An arginine, the second of two side by side in a loop, was the most distinctive residue of this site on the tellurite resistance protein TerB from Poseidonocella. The binder was a 65-residue minibinder. All structures here were predicted, and the outcomes were computed from their interfaces rather than measured.

Target sequence: MGYERGAVPVGSLKALPQGEARLIRTLRMWCAGPDHQAEVWAEMCERLGGVRARQGLKQFEALVGLMIEHGRRPMMRHGVACDCVGADEAIFAHFVAAAASGDRDEAVLLASLLVRADLALHAVSSAELVGLMVMGEGGRTEAPDCAAPQAPHGATLH

Starting binder: MENISIEKREEIFIKVFRRLNKIAKRLAKESGFHPDEWTDYYQEILENIIEYISDSFLRYLIKKD

Structure prediction before any mutation:
Amino acid sequence: MGYERGAVPVGSLKALPQGEARLIRTLRMWCAGPDHQAEVWAEMCERLGGVRARQGLKQFEALVGLMIEHGRRPMMRHGVACDCVGADEAIFAHFVAAAASGDRDEAVLLASLLVRADLALHAVSSAELVGLMVMGEGGRTEAPDCAAPQAPHGATLH
Amino acid sequence: MENISIEKREEIFIKVFRRLNKIAKRLAKESGFHPDEWTDYYQEILENIIEYISDSFLRYLIKKD
């Protein structure tokens, strides 16, 4: 069966942009069960606040559900603690990144690799919001006027 | 309305394949991916789904600017 090729390691989470790496970790955790889903919720609440976290998680859940129920093949994932990026995870992350950046044509092409073609536009619409809520935003709300260097998310404090 | 000629389907397929290869190479460069294996996976996926891509979706791709 060719589904294991979707798990072929193609790179490292540490080499990805922080937003794409977060998206892949979020996908892994979401699919790993209720305890990890609670961790996703807690991280989103801490980063976004409760209202935006609910909105983002709702959209993320809808997108993942679409991929599972109407995907062309089972989407392969690496484990929650793994540093490797699988081929399917890379396609998913780039798909969401393209949608969030407004490159709709690229997003539609990538979506067509993941879901049935007649659902690709719907998947892109969901991914636009997921990308904004899960991948983006950064921690600039805490220090709008300071010019100090800020590492993405990991260095930002409440 | 789903009468796309074989020649037109092949033309769209080549365009989609070329764009996906460019994306795969860009991602490999940005992320340190292995470009040959990565590009081969994209090609395998596209070849496997070409029979199931509807004419409606292909017409949508044709209408894009």

Each trial made substitutions in the template, meaning the best binder so far. The starting binder could not be placed reliably on the target.

## Trial 1: R26F and Y42E

With R26F and Y42E, the binder came out behind in the prediction. One substitution removed a positive charge from helix 1, and the other put a negative charge on helix 2. Neither version docked convincingly, so contacts could not explain the result. The template was retained.

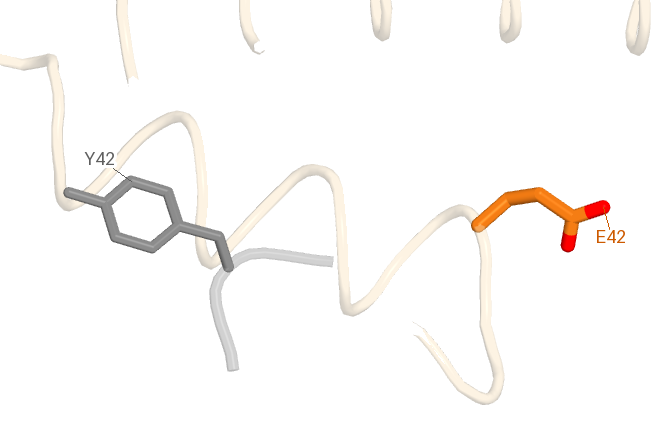
Y42E, with the old binder laid onto the new pose; close-ups show the old side chain in gray, the new one in orange and any target residues in blue. Dashes in these pictures mark polar contacts in a single prediction; only those that persist from model to model count as bonds in the text.

## Trial 2: L20F and I23H

L20F and I23H were predicted to diminish binding and were dropped. Both replaced aliphatic side chains on helix 1 with rings, but the binder's placement remained too uncertain to suggest a cause.

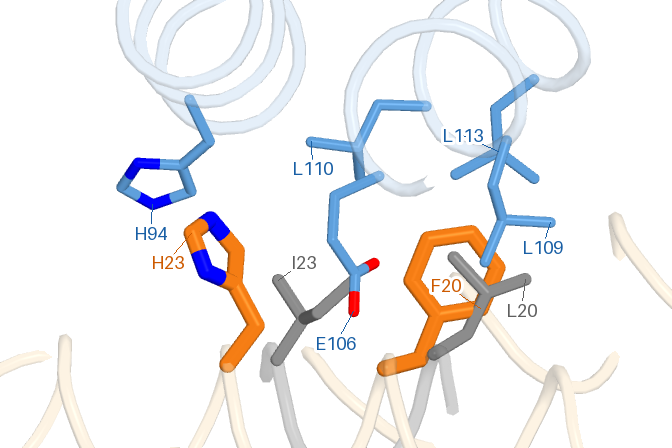
L20F and I23H with target H94, E106, L109, L110 and L113.

## Trial 3: L20K, E44N and I49F

The variant carrying L20K, E44N and I49F was expected to be a weaker binder. Again there were no trustworthy contacts to interpret, and the starting sequence stayed as the template.

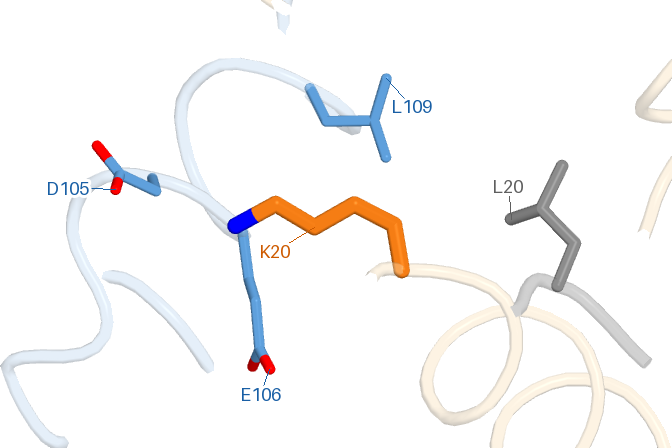
L20K with target D105, E106 and L109, the old binder laid onto the new pose.

## Trial 4: S31R, W38I and Y42L

S31R, W38I and Y42L came out far ahead in the prediction and formed the new template. The binder now took up a well-defined position. Its R31 lay against target L16, P17 and E20 and formed a salt bridge with E20, while I38 met target V10 and L42 met target I91. Arginine offers reach and charge that serine lacks, and the smaller side chains may have let helix 2 settle closer, although their separate effects were unknown.

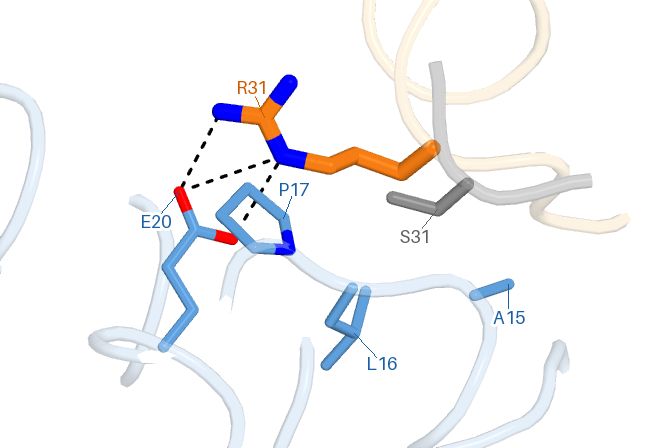
S31R with target A15, L16, P17 and E20.

## Trial 5: H34D and I53M

H34D and I53M were predicted to boost binding and were kept. D34 preserved the backbone hydrogen bond to target V10, though not the histidine's packing there. M53 grazed target R72, as the isoleucine had, and also S112. Elsewhere, binder E37 gained a salt bridge with target R5. These modest changes did not clearly explain the gain.

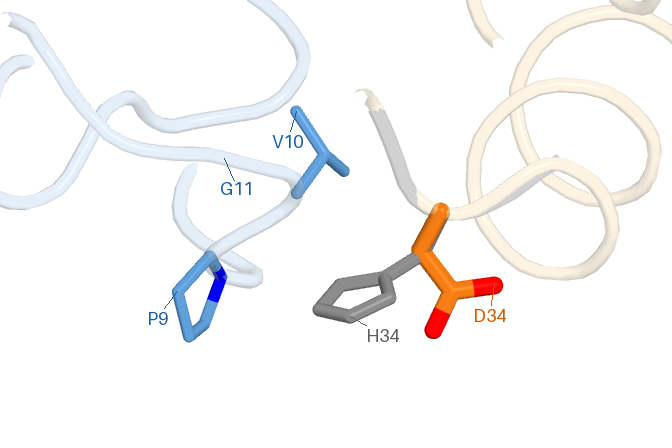
H34D with target P9, V10 and G11.

## Trial 6: R31Y, E37W and L42Y

A much weaker binder was expected from R31Y, E37W and L42Y, so the template stood. Y31 still rested on target L16 and P17 but lost the E20 salt bridge. W37 traded target R5 and V8 for V10, A90 and I91, and Y42 added a hydrogen bond to target D88 and packing on L113. The lost charge pairing, or crowding by the rings around I91, may have outweighed these additions.

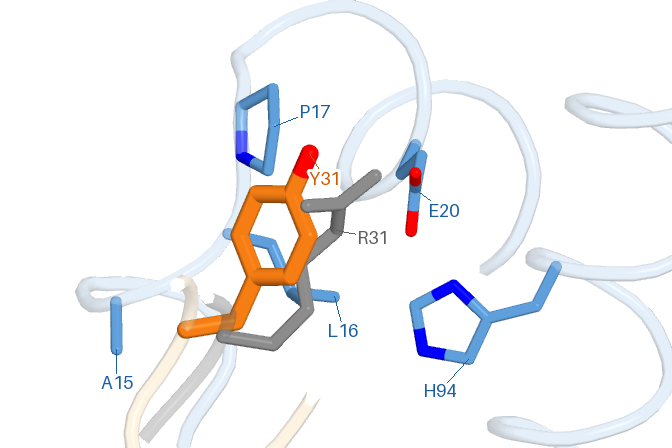
R31Y with target A15, L16, P17, E20 and H94.

## Trial 7: R19W, F33Y and I45T

R19W, F33Y and I45T put the binder ahead in the prediction and were carried forward. R19 had touched target L109 and hydrogen-bonded to the D105 backbone, whereas W19 spread across D105, E106 and L109. T45 stayed against target L113 and turned packing on R73 into a hydrogen bond. Y33 kept the same partners, and binder F57 gained target V108. Broader coverage by the indole plausibly contributed.

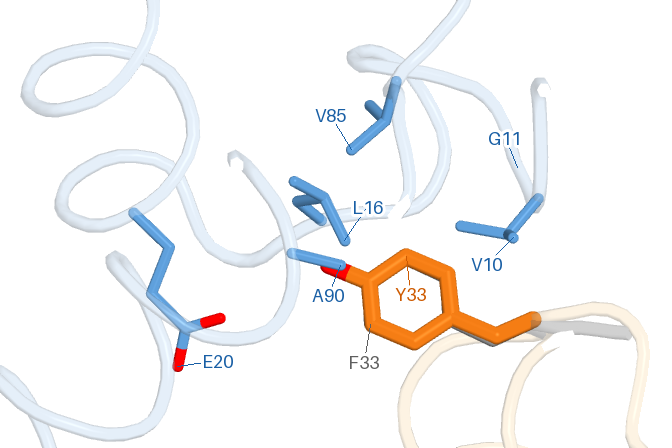
F33Y with target V10, G11, L16, E20, V85 and A90.

## Trial 8: P35L and Y60M

Predicted binding was essentially unchanged by P35L and Y60M, which were not adopted. Position 35 had no lasting contact in either form. M60 kept target L121 but lost V108, which binder L61 picked up, perhaps in compensation.

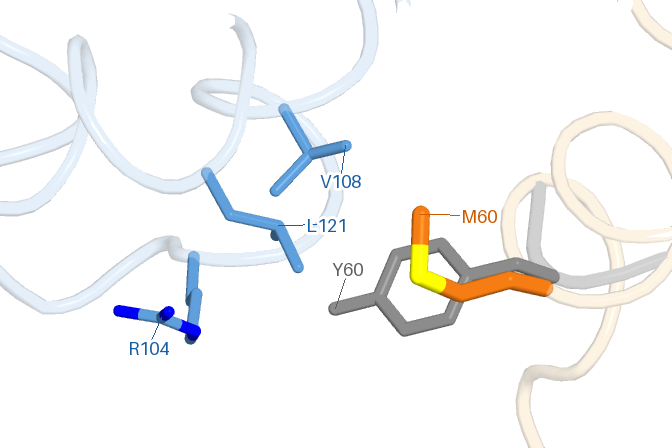
Y60M with target R104, V108 and L121.

## Trial 9: Y41H, L46F and I49N

The design with Y41H, L46F and I49N was expected to be a stronger binder and became the template. H41 retained the hydrogen bond to target D88 and added one to R73. F46 reached target L113, which the leucine had not. N49 gave up L113, remained against target R72 and hydrogen-bonded to the S112 backbone. Together they seemed to match the surface better, with polar groups near the arginines and a hydrophobic ring on L113.

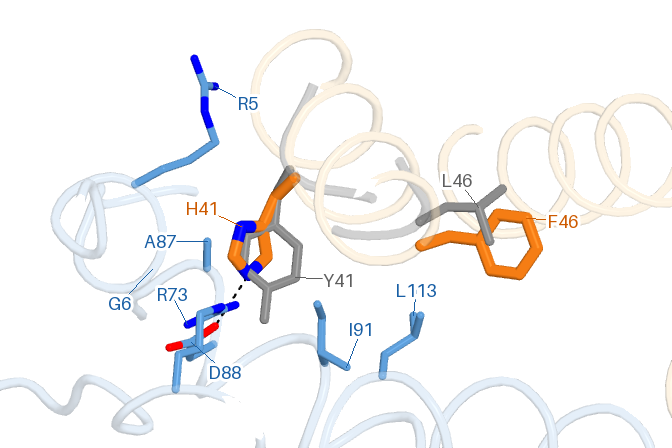
Y41H and L46F with target R5, G6, R73, A87, D88, I91 and L113.

## Trial 10: D36E, N48D and E51P

D36E, N48D and E51P came out about level in the prediction and were set aside. Positions 36 and 51 made no stable contact, and D48 only brushed target R72. The salt bridge from binder E37 to target R5 and the hydrogen bond from binder T45 to target R73 disappeared, suggesting that neither was essential.

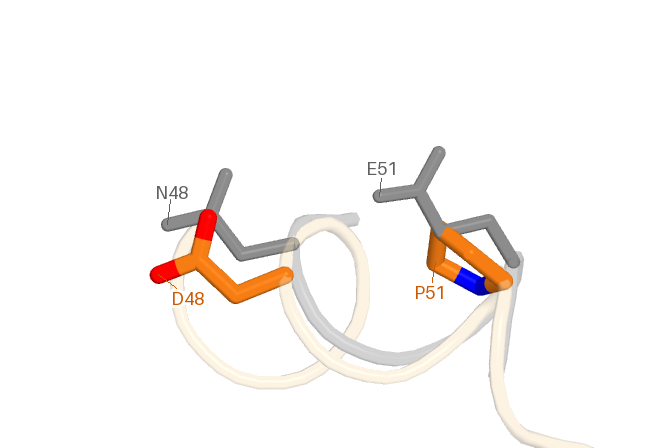
N48D and E51P, with no target residue near enough to be drawn.

## Trial 11: F17I, E37L and Q43V

F17I, E37L and Q43V made little difference to predicted binding, leaving the template as it was. Positions 17 and 43 did not engage the target. L37 kept its contact with target V8 but could not form the R5 salt bridge, a loss that new packing of binder E44 against R5 may have softened.

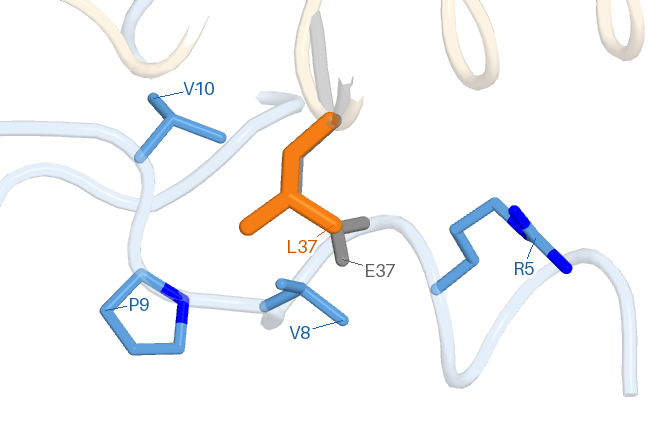
E37L with target R5, V8, P9 and V10.

## Trial 12: F13K, V16I and S56D

With F13K, V16I and S56D, the design was expected to bind about as well as the template, and none was retained. Positions 13 and 56 had no consistent target partner, and I16 skimmed target L109 just as the valine had. Such peripheral positions probably had little influence.

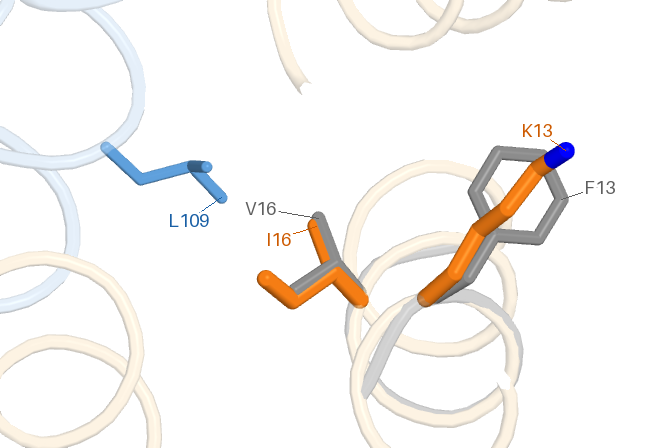
V16I and F13K with target L109.

## Trial 13: I23Q, R31N and F57G

I23Q, R31N and F57G were predicted to diminish binding sharply and were discarded. The binder no longer had a reliable placement. In the template, I23 had touched target E106, R31 had paired with E20, and F57 had covered V108, S112, A117 and A120. Weakening these separate patches at once probably undid the interface, but no single substitution could be blamed.

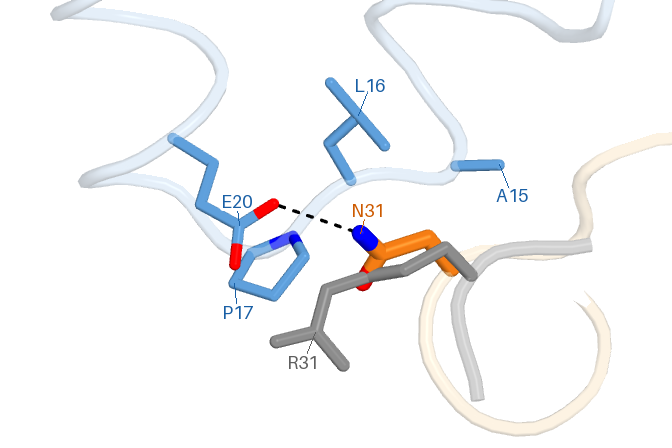
R31N with target A15, L16, P17 and E20.

## Trial 14: E37L and N48D

The prediction for E37L with N48D was roughly a tie, and the template stayed. L37 again lost the salt bridge to target R5, but D48 formed one, and binder H41 and T45 gained hydrogen bonds to R5. This flexible arginine appeared able to accept different partners along helix 2.

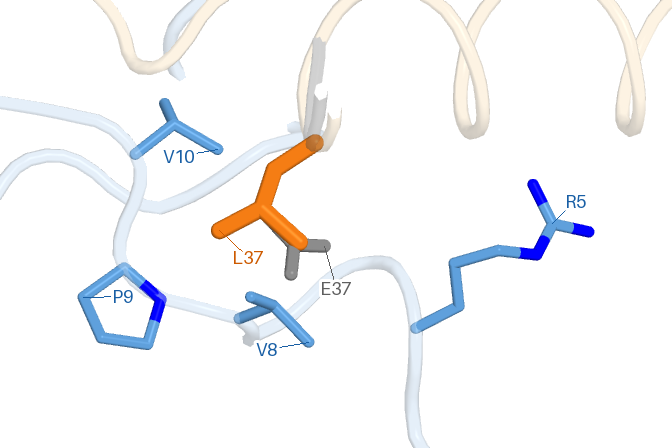
E37L with target R5, V8, P9 and V10.

## Trial 15: L20Y, R26Q and Y52W

L20Y, R26Q and Y52W fell far behind in the prediction and were rejected. Y20 added target L113 to its L109 contact, and W52 stayed on target R72. Neutral Q26 lost the salt bridge to target E106, while binder H41 lost its hydrogen bond to R73 and its packing on I91. The missing charge, or a shift forced by the larger rings, could have been responsible.

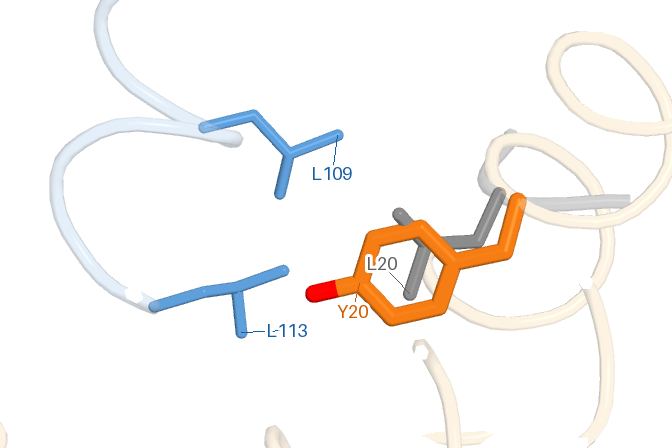
L20Y with target L109 and L113.

## Trial 16: V16I and N48D

Combining V16I and N48D left expected binding about the same, and neither was kept. I16 remained at the fringe of target L109. D48 gained a salt bridge with target R5 while binder T45 lost its hydrogen bond to R73, possibly an even exchange.

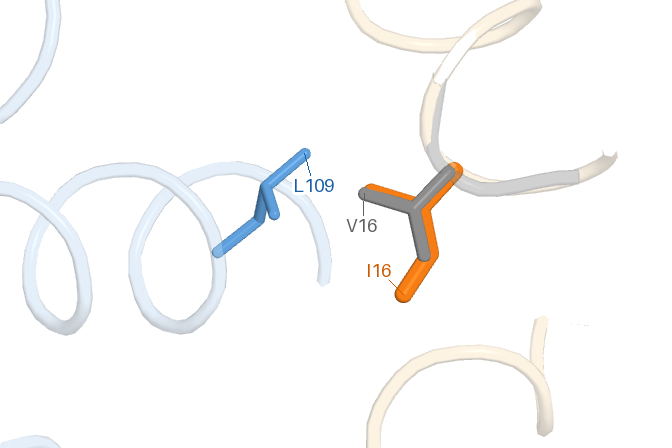
V16I with target L109.

## Trial 17: I23Y, Y33F and D34L

The variant with I23Y, Y33F and D34L was expected to be a far weaker binder and was dropped. F33 and L34 preserved their predecessors' contacts. Y23 extended beyond target E106 to L110 and H94, hydrogen-bonding to the latter, but binder W19 lost its packing on D105 and a hydrogen bond to E106. The tyrosine may have displaced W19, one helical turn away, though a cost from removing the loop aspartate could not be excluded.

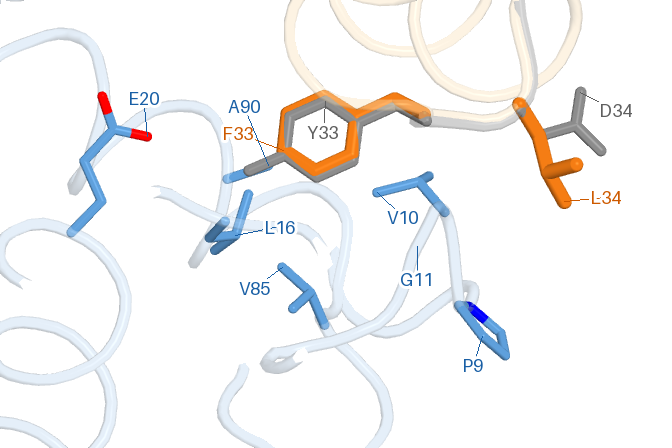
Y33F and D34L with target P9, V10, G11, L16, E20, V85 and A90.

## Trial 18: W19Y, I23K and K64N

W19Y, I23K and K64N were predicted to diminish binding greatly, and the template held. Y19 touched only target L109, giving up D105 and E106. K23 formed a salt bridge with E106, but binder R26 lost its own, and N64 replaced packing on target D105 with a hydrogen bond. The new polar contacts apparently could not make up for the smaller ring and the contacts lost elsewhere.

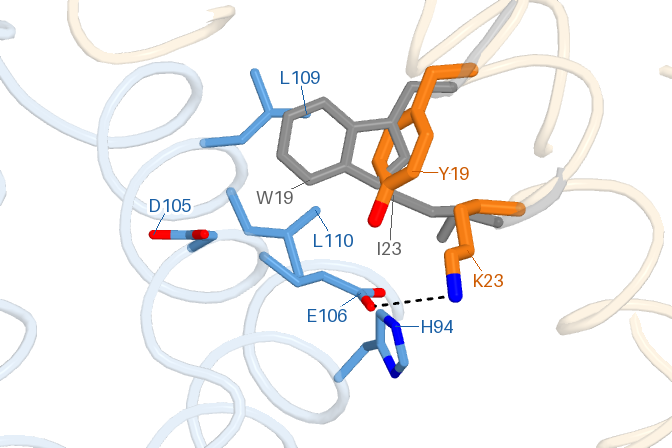
W19Y and I23K with target H94, D105, E106, L109 and L110.

## The final design and the target's preferences

The best design came from trial 9 and finished far ahead of the start in the prediction. It carried R19W, S31R, F33Y, H34D, W38I, Y41H, Y42L, I45T, L46F, I49N and I53M.

Final binder: MENISIEKREEIFIKVFRWLNKIAKRLAKERGYDPDEITDHLQETFENNIEYMSDSFLRYLIKKD

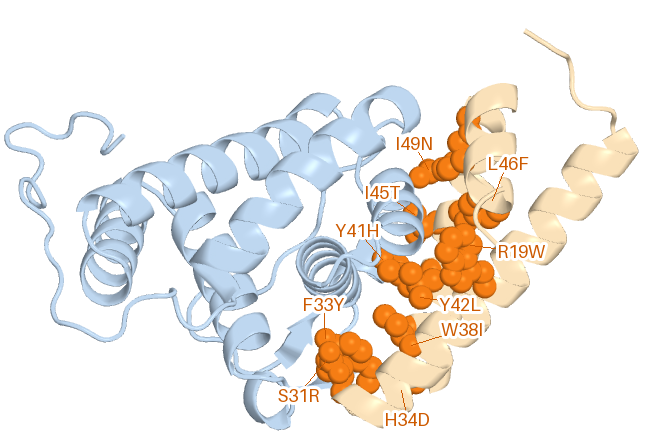
The final complex, with the target pale blue, the binder pale orange and side chains that differ from the start as orange spheres.

Because substitutions came in groups, preferences at single positions remained inferences. On binder helix 1, the predictions favored a broad aromatic at 19 over target D105, E106 and L109, with aliphatic residues at 20 and 23. They also favored arginines at 26 and 31, paired with target E106 and E20. In the following loop, an aromatic at 33 lay among target V10, L16, V85 and A90, and the backbone at 34 bonded to V10.

On helix 2, the favored pattern placed compact polar residues at 41, 45 and 49, facing target R72, R73 and D88. Hydrophobic L42 and F46 covered target I91 and L113, and F57 on helix 3 covered the patch around target V108 and A117. Binder positions 16, 37, 48 and 60 tolerated some change without predicted benefit.

The predictions disfavored every combination that replaced binder L20, I23, R26 or R31, as well as those that shrank W19 or F57 or put tyrosine back at 42. Larger rings at 20, 23, 37 and 42 made new contacts, but those designs lost established ones and came out far behind in the prediction.